# Mutating a minibinder against ribonuclease P protein component 2

The target was ribonuclease P protein component 2 from Methanococcus maripaludis.

Target sequence: MLKTLPPTLREKKRYVALEIIYEMELSQKDVISVVRNALLNYSGVLGCSRTNPWLIDYGHPYGILRISREEVDTLRSSLSLMGEHKKKPINIRIIGISNSVKHIREKFLHVPHEPYYKVIQKLKRKGPKK

Starting binder sequence: SREAEEIIESLRDIAREIKENGEDLYELIQAYLEELEKGGEEGEEKRRRMKNRIEIYINFQMQNMSEFIQGLRELEEVLRRASQ

Predicted starting complex, target first:
């Protein structure tokens, strides 16, 4: 349908931090594929479309997914019912939810704006003030 | 109108996402370029992971910008209809 556009612009978004527990590192393509398949199996094509999942950050074993705000429970149910990928056990846990990309990246994915040793140096400067 | 107000609020959210992701992307790019200058076999896997992550951030930014343009078009249409 040429005139139909998804209403994603009007829907509030949520960012969901995931921990991926699987025998090997999945590629970013595999991560989003597994999530979409879980949604399809639980909620069908319309439910997956309504959830509108996007992988917006990934550093194994953690990822951050953007979804429609109202579909957090749908995602939770979909992931909880998924038990295997390529005949091997898989578990994808929701470990955090936020409305801020920056906040969830800092808290869960460790997107350091600086190397760890520079962060420690800053903490020493702000250390005990007596 | 309620419809216009909802679109405006969504545009504000997208603008915030563009800003925040842009700041993170800038810093990730700077860190990546620094790693490229160091070179060496030790850092090859780290550089590959940084490059992959940069690509994810860029794709997310492109989607945010596309959604913003679409939102402006929708807002203009809603406001045009309301003025009729």
């Amino acid at each position: 349908m040429l005139k139909t556009l998804p209403p994603t612009l009007r829907e509030k978004k949520r960012y969901v931090a995931l921990e991926i527990i699987y025998e090997m590192e999945l590629s970013q393509k595999d991560v989003i594929s597994v999530v979409r398949n879980a949604l399809l199996n639980y909620s069908g094509v319309l439910g997956c479309s309504r959830t509108n999942p996007w992988l917006i950050d990934y550093g194994h074993p953690y990822g951050i997914l953007r979804i429609s705000r109202e579909e957090v429970d749908t995602l939770r149910s979909s992931l909880s019912l998924m038990g295997e990928h390529k005949k091997k056990p898989i578990n994808i846990r929701i470990i955090g939810i936020s409305n801020s990309v920056k906040h969830i990246r800092e808290k869960f994915l460790h997107v350091p704006h600086e190397p760890y040793y520079k962060v420690i140096q800053k903490l020493k400067r702000k250390g005990p003030k007596k | 109108s309620r419809e216009a107000e909802e679109i405006i609020e969504s545009l504000r959210d997208i603008a915030r996402e563009i800003k925040e992701n842009g700041e993170d992307l800038y810093e990730l790019i700077q860190a990546y370029l620094e790693e490229l200058e160091k070179g060496g076999e030790e850092g090859e896997e780290k550089r590959r992971r940084m490059k992959n992550r940069i690509e994810i951030y860029i794709n997310f930014q492109m989607q945010n910008m596309s959604e913003f343009i679409q939102g402006l078009r929708e807002l203009e249409e809603v406001l045009r209809r309301a003025s009729q």

All structures were predicted, and each outcome came from comparing computed interfaces rather than from measurement.

## Trial 1: E9->D, K51->A, E74->A, A82->L

E9->D in helix 1, with K51->A, E74->A and A82->L in helix 2, was computed to be unfavorable, so the starting design remained the incumbent. The binder shifted, and positions 9 and 74 lost their salt bridges to target K12 and R10, respectively. The small A74 only grazed target L5 and L9, probably too little to compensate. Positions 51 and 82 made no lasting contact.

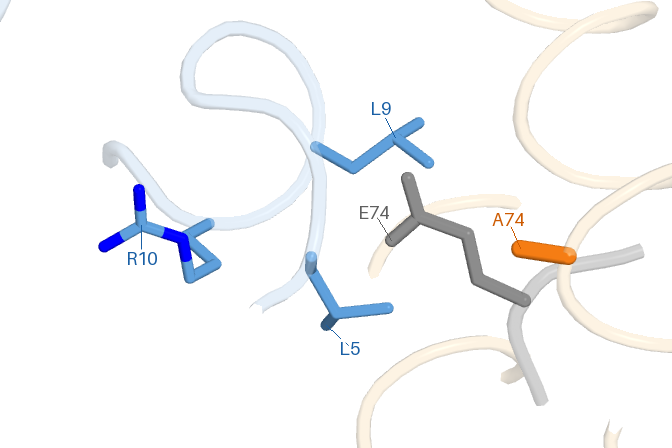
E74->A beside target L5, L9 and R10, with the old side chain gray, the new one orange and target residues blue. Each close-up shows one of several predicted models, with close polar atoms joined by dashes; some don't hold up in repeat predictions, and the text doesn't count them.

## Trial 2: S10->A, Q30->L, Y57->M, Q63->R

Predicted affinity was higher with S10->A and Q30->L in helix 1 and Y57->M and Q63->R in helix 2, and all four were carried forward. Position 10 traded a backbone hydrogen bond with target L9 for nonpolar contact with that residue. M57 lost tyrosine's hydrogen bond to target D57 but still lay against target D57 and R105. R63 stayed against target W54 despite the like charge of target R66, while L30 had no steady partner. Binder E17 and E20 also gained polar contacts, which may have helped, but no single mutation could be credited.

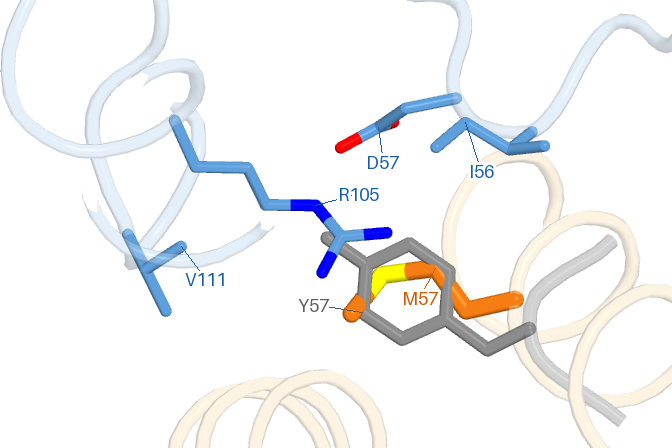
Y57->M among target I56, D57, R105 and V111.

## Trial 3: E17->F, R53->H

Pairing E17->F in helix 1 with R53->H in helix 2 made predicted affinity far lower, and the incumbent stood. Binder E17 had bonded to target Y15 and R66, and binder R53 to target D57 and the H110 backbone. The mutant could not be placed reliably, plausibly because neither phenylalanine nor a mostly neutral histidine could sustain the salt bridges.

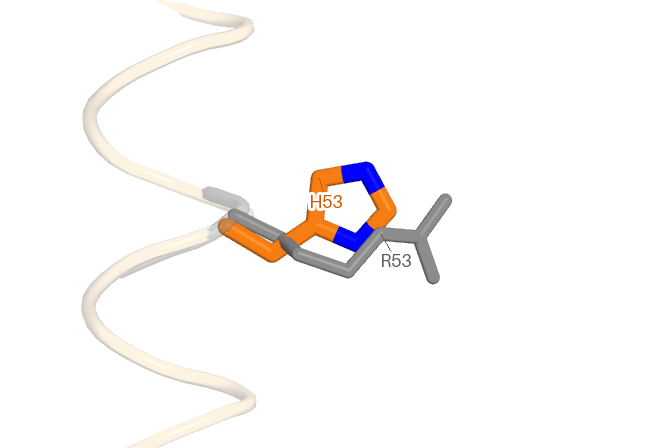
R53->H, with the previous binder superimposed on the new pose.

## Trial 4: E6->Y, E9->D

The helix 1 mutations E6->Y and E9->D left predicted affinity about the same and were not kept. In a shifted pose, Y6 rested against target L9 in place of glutamate's salt bridge to target R10. D9 preserved the bridge to target K12, so the shorter acid could reach it in this setting.

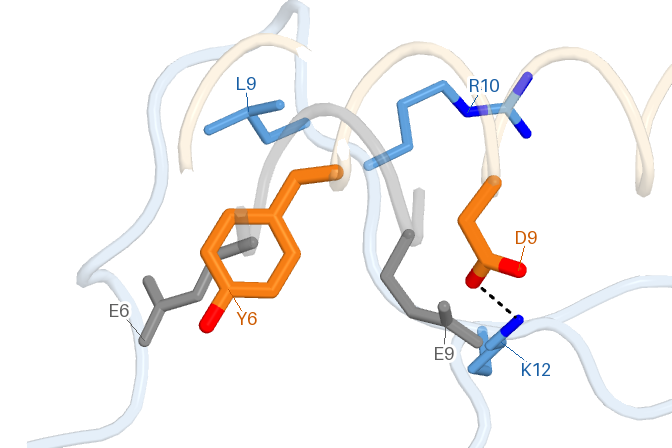
E6->Y and E9->D near target L9, R10 and K12.

## Trial 5: N52->H, I56->Y

In helix 2, N52->H with I56->Y was computed to be strongly unfavorable, and both were discarded. Binder I56 had nestled among target Q28, I56, D57 and Y58. Tyrosine instead met target I32, W54 and the L55 backbone, while H52 touched target K29. The binder moved, and its D13 and E17 lost salt bridges. The ring may have been too bulky for isoleucine's niche.

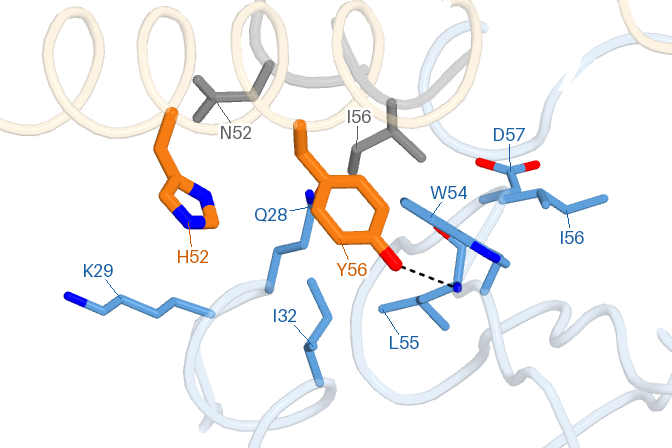
I56->Y and N52->H with target Q28, K29, I32, W54 and L55.

## Trial 6: R48->A, R63->Y

R48->A and R63->Y, both in helix 2, gave much lower predicted affinity, leaving the incumbent in place. Alanine removed a salt bridge to target E25. Y63 kept the contact with target W54 and relieved the like-charge pairing with target R66, but the pose changed and binder R16 and E20 lost hydrogen bonds to the target backbone. That rearrangement may have outweighed any local relief.

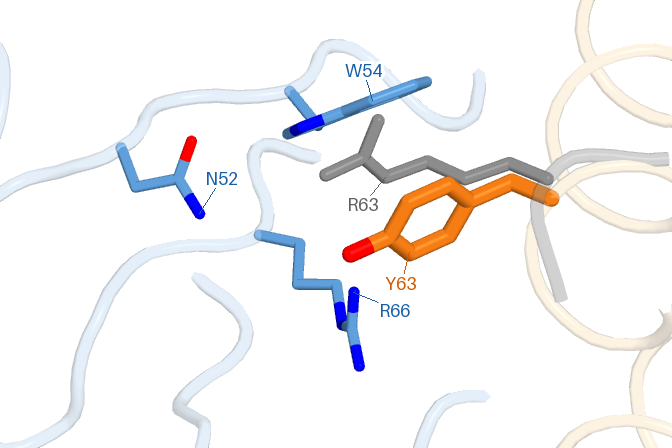
R63->Y beside target N52, W54 and R66.

## Trial 7: E17->I, N21->F

Predicted affinity fell sharply with E17->I and N21->F in helix 1, and neither was retained. No dependable binding arrangement emerged. Nonpolar side chains could not reproduce the bonds from binder E17 to target Y15 and R66, or from binder N21 to target R105, suggesting that this stretch needed polar partners.

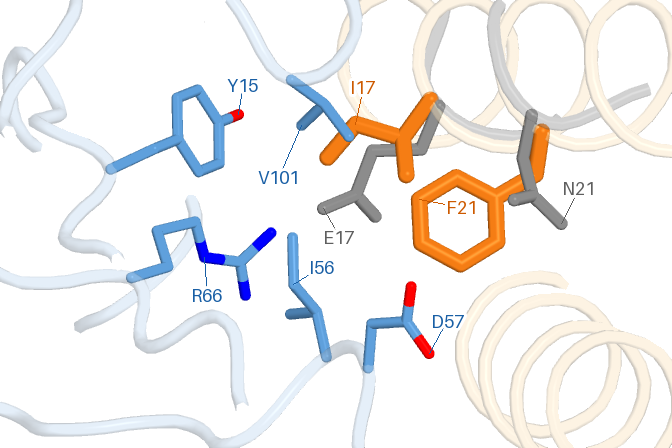
E17->I and N21->F near target Y15, D57 and R66, with the previous binder overlaid on the new pose.

## Trial 8: E27->R, N59->D

E27->R in helix 1 and N59->D in helix 2 were computed to be slightly favorable and entered the incumbent. Where glutamate had only brushed target V111, the longer arginine lay against it and hydrogen-bonded to the backbone of target P112. D59 made no stable contact. The gain was perhaps limited by R27's proximity to the positive target K102 and the loss of binder R48's bridge to target E25.

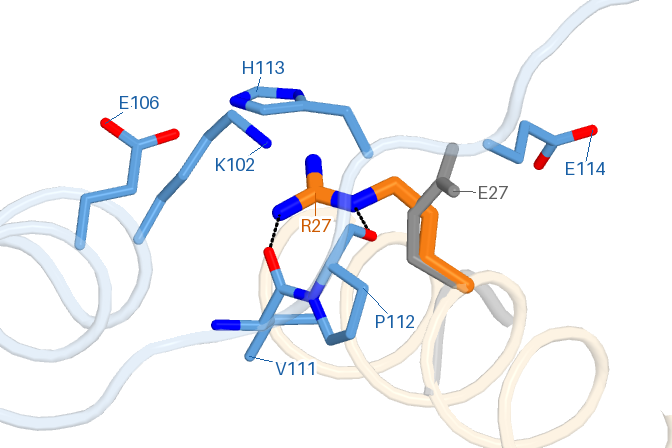
E27->R near target K102, V111 and P112, with the previous binder overlaid on the new pose.

## Trial 9: E20->T, E23->A, R48->H, E67->Q

Combining E20->T and E23->A in helix 1 with R48->H and E67->Q in helix 2 left predicted affinity far lower, and the set was dropped. Binder E20 had hydrogen-bonded to target S100 and the V101 and K102 backbone, while binder E23 and E67 had paired with target K102 and R66. The mutant's placement was uncertain, but stripping acids from a face opposite basic residues was a likely cause.

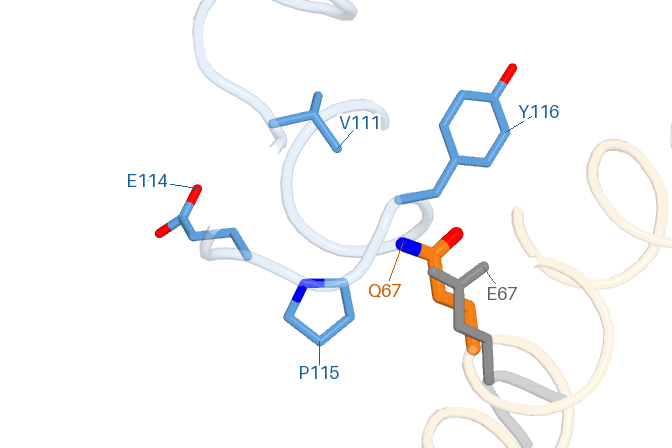
E67->Q with target V111, E114, P115 and Y116, the previous binder superimposed on the new pose.

## Trial 10: N64->V, E74->F

The helix 2 pair N64->V and E74->F was computed to be favorable, producing a new incumbent. Glutamate at 74 had by now only skimmed target L9, whereas phenylalanine settled against target L5, P6 and L9, a nonpolar patch suited to an aromatic ring. Binder I7 and A10 also closed onto target L9. Position 64 remained marginal to target R66, so F74 seemed the likelier contributor, although it was not tested alone.

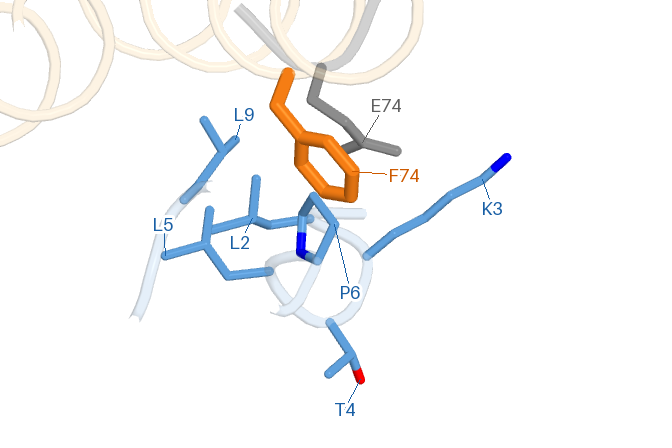
E74->F beside target L5, P6 and L9.

## Trial 11: R49->N, G71->L

R49->N and G71->L in helix 2 were computed to be roughly neutral, and the incumbent was retained. Leucine reached target L9 and R10 where glycine had offered little, but asparagine gave up a salt bridge to target E25, and binder I7 and A10 left target L9. Gains and losses apparently canceled.

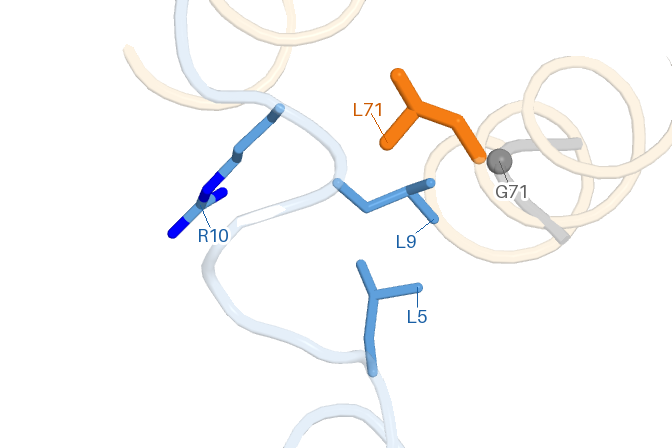
G71->L near target L5, L9 and R10.

## Trial 12: E34->D, K38->R, R63->Q, F74->E

Predicted affinity hardly moved with E34->D and K38->R in helix 1 and R63->Q and F74->E in helix 2, so none was adopted. D34 formed a salt bridge with target K118, though R38 brought a like charge near it. Q63 still leaned on target W54. E74 kept contact with target L5 and bridged to target R10, suggesting that charge pairing could stand in for the ring's nonpolar contacts.

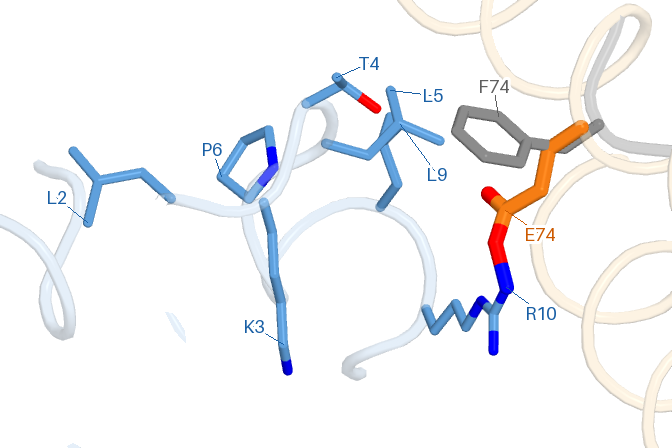
F74->E with target L5, P6, L9 and R10.

## Trial 13: E20->Y, M57->Y

E20->Y in helix 1 with M57->Y in helix 2 gave lower predicted affinity, and the incumbent held. Y20 still touched target K102 but lacked glutamate's hydrogen bonds to target S100, V101 and K102. Y57 added hydrogen bonds to target D57 and R105, seemingly without offsetting that loss.

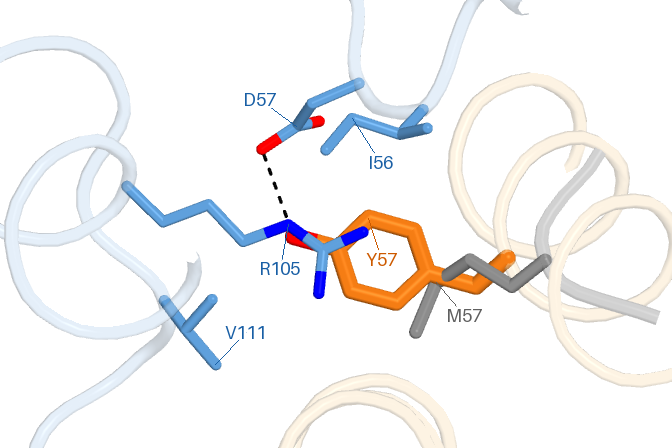
M57->Y among target I56, D57, R105 and V111.

## Trial 14: N21->Y, F60->V

Together, N21->Y in helix 1 and F60->V in helix 2 were computed to be highly unfavorable and were rejected. Binder N21 had hydrogen-bonded to target R105, and binder F60 had covered target I56 and R66. Valine may have left a gap, or tyrosine may have crowded the site; the modeled complex was too uncertain to tell.

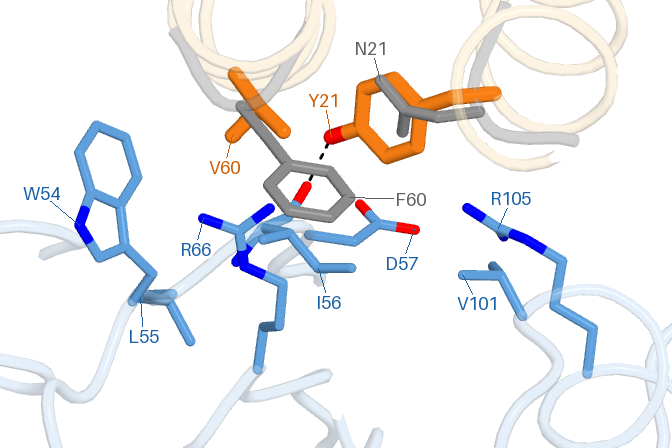
F60->V and N21->Y near target I56, R66, V101 and R105.

## Trial 15: R27->Y, E34->F

With R27->Y and E34->F in helix 1, predicted affinity was essentially unchanged, and the incumbent stayed. Y27 kept the contact with target H113 and added target E114, while F34 reached target K122 and L123. Contacts with target L9 and S100 lapsed elsewhere, so the rings seemed to redistribute the interface without improving it.

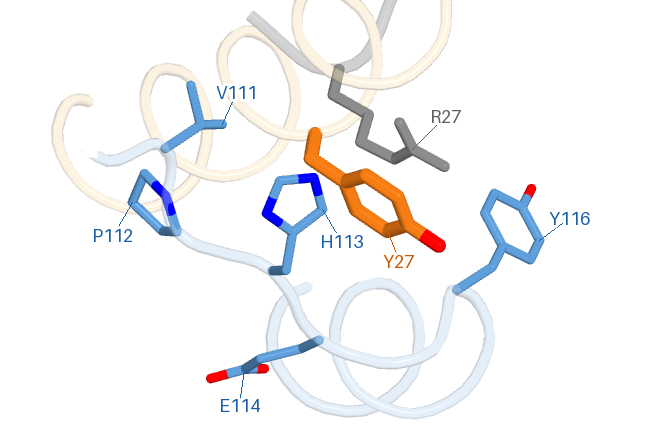
R27->Y beside target P112, H113, E114 and Y116.

## Trial 16: E34->Y, R53->F

Far lower predicted affinity followed E34->Y in helix 1 and R53->F in helix 2, and neither went forward. The binder could not be positioned with confidence. Its E34 had lacked a steady partner, whereas its R53 had bridged to target D57 and bonded to the target L109 and H110 backbone. Phenylalanine could do neither, making it the more probable cause.

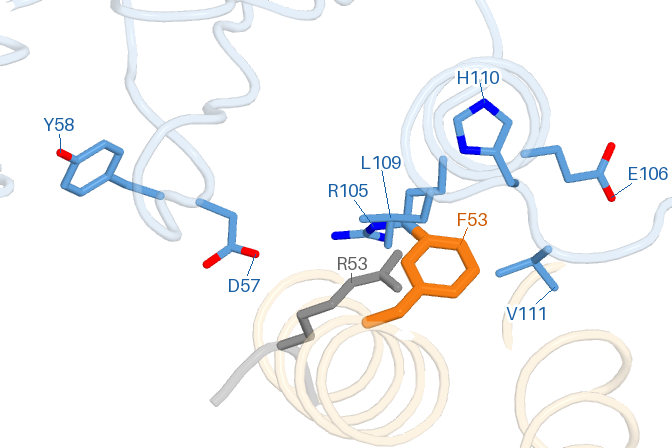
R53->F with target D57, R105, L109 and H110.

## Trial 17: D24->E, M50->H

D24->E in helix 1 and M50->H in helix 2 were computed to be unfavorable and were set aside. Aspartate had formed a salt bridge with target R105 and touched target V111. The longer glutamate lost both interactions, though it stayed against target R105 and hydrogen-bonded to target H110. Position 50 remained out of steady contact, so the acid's length probably mattered.

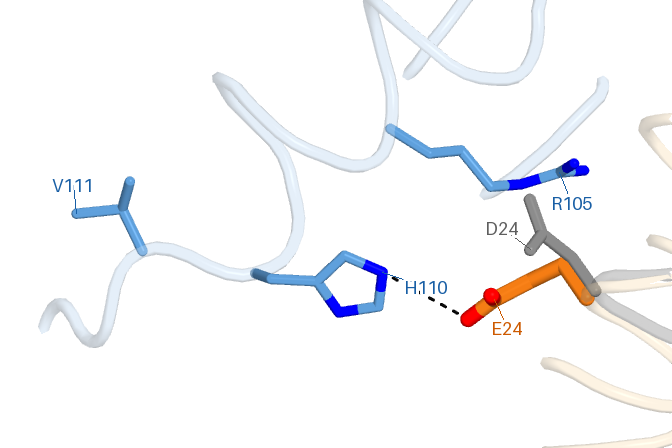
D24->E beside target R105, H110 and V111.

## The final design

The best design was the incumbent from trial 10, with far higher predicted affinity than the start and a confidently modeled interface. It carried S10->A, E27->R, Q30->L, Y57->M, N59->D, Q63->R, N64->V and E74->F.

Final binder sequence: SREAEEIIEALRDIAREIKENGEDLYRLILAYLEELEKGGEEGEEKRRRMKNRIEIMIDFQMRVMSEFIQGLRFLEEVLRRASQ

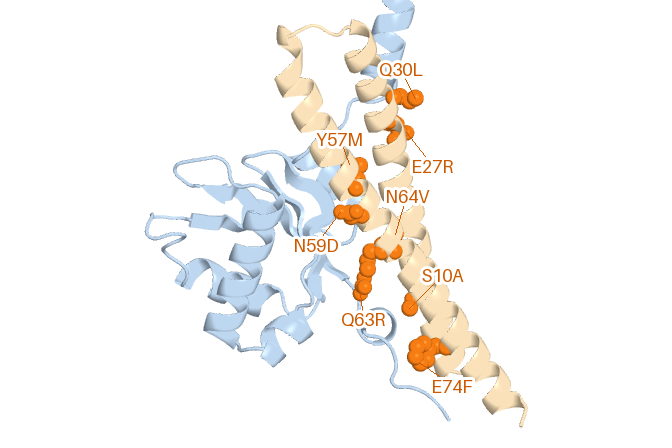
The final complex, with the target pale blue, the binder pale orange and side chains that differ from the start as orange spheres.

## What this target wants from a binder

Because mutations came in groups, preferences at single positions remained inferences. On binder helix 1, the predictions favored a polar, largely acidic face: E17 for target Y15 and R66, E20 for target S100 through K102, and N21 and the short acid D24 for target R105.

On helix 2, they favored arginine at 53 for target D57 and the target backbone, along with compact isoleucine at 56, flexible methionine at 57 and aromatic phenylalanine at 60 around target I56 and D57. Binder A10 and F74 suited the nonpolar patch at target L9, although glutamate at 74 did about as well in one combination.

The predictions argued against replacing the central polar residues with hydrophobic or aromatic ones, removing several acids together, and combinations that enlarged binder I56, shrank F60 or paired A48 with Y63. Extra contacts from binder positions 34 and 71 brought no net predicted gain when others were lost in exchange.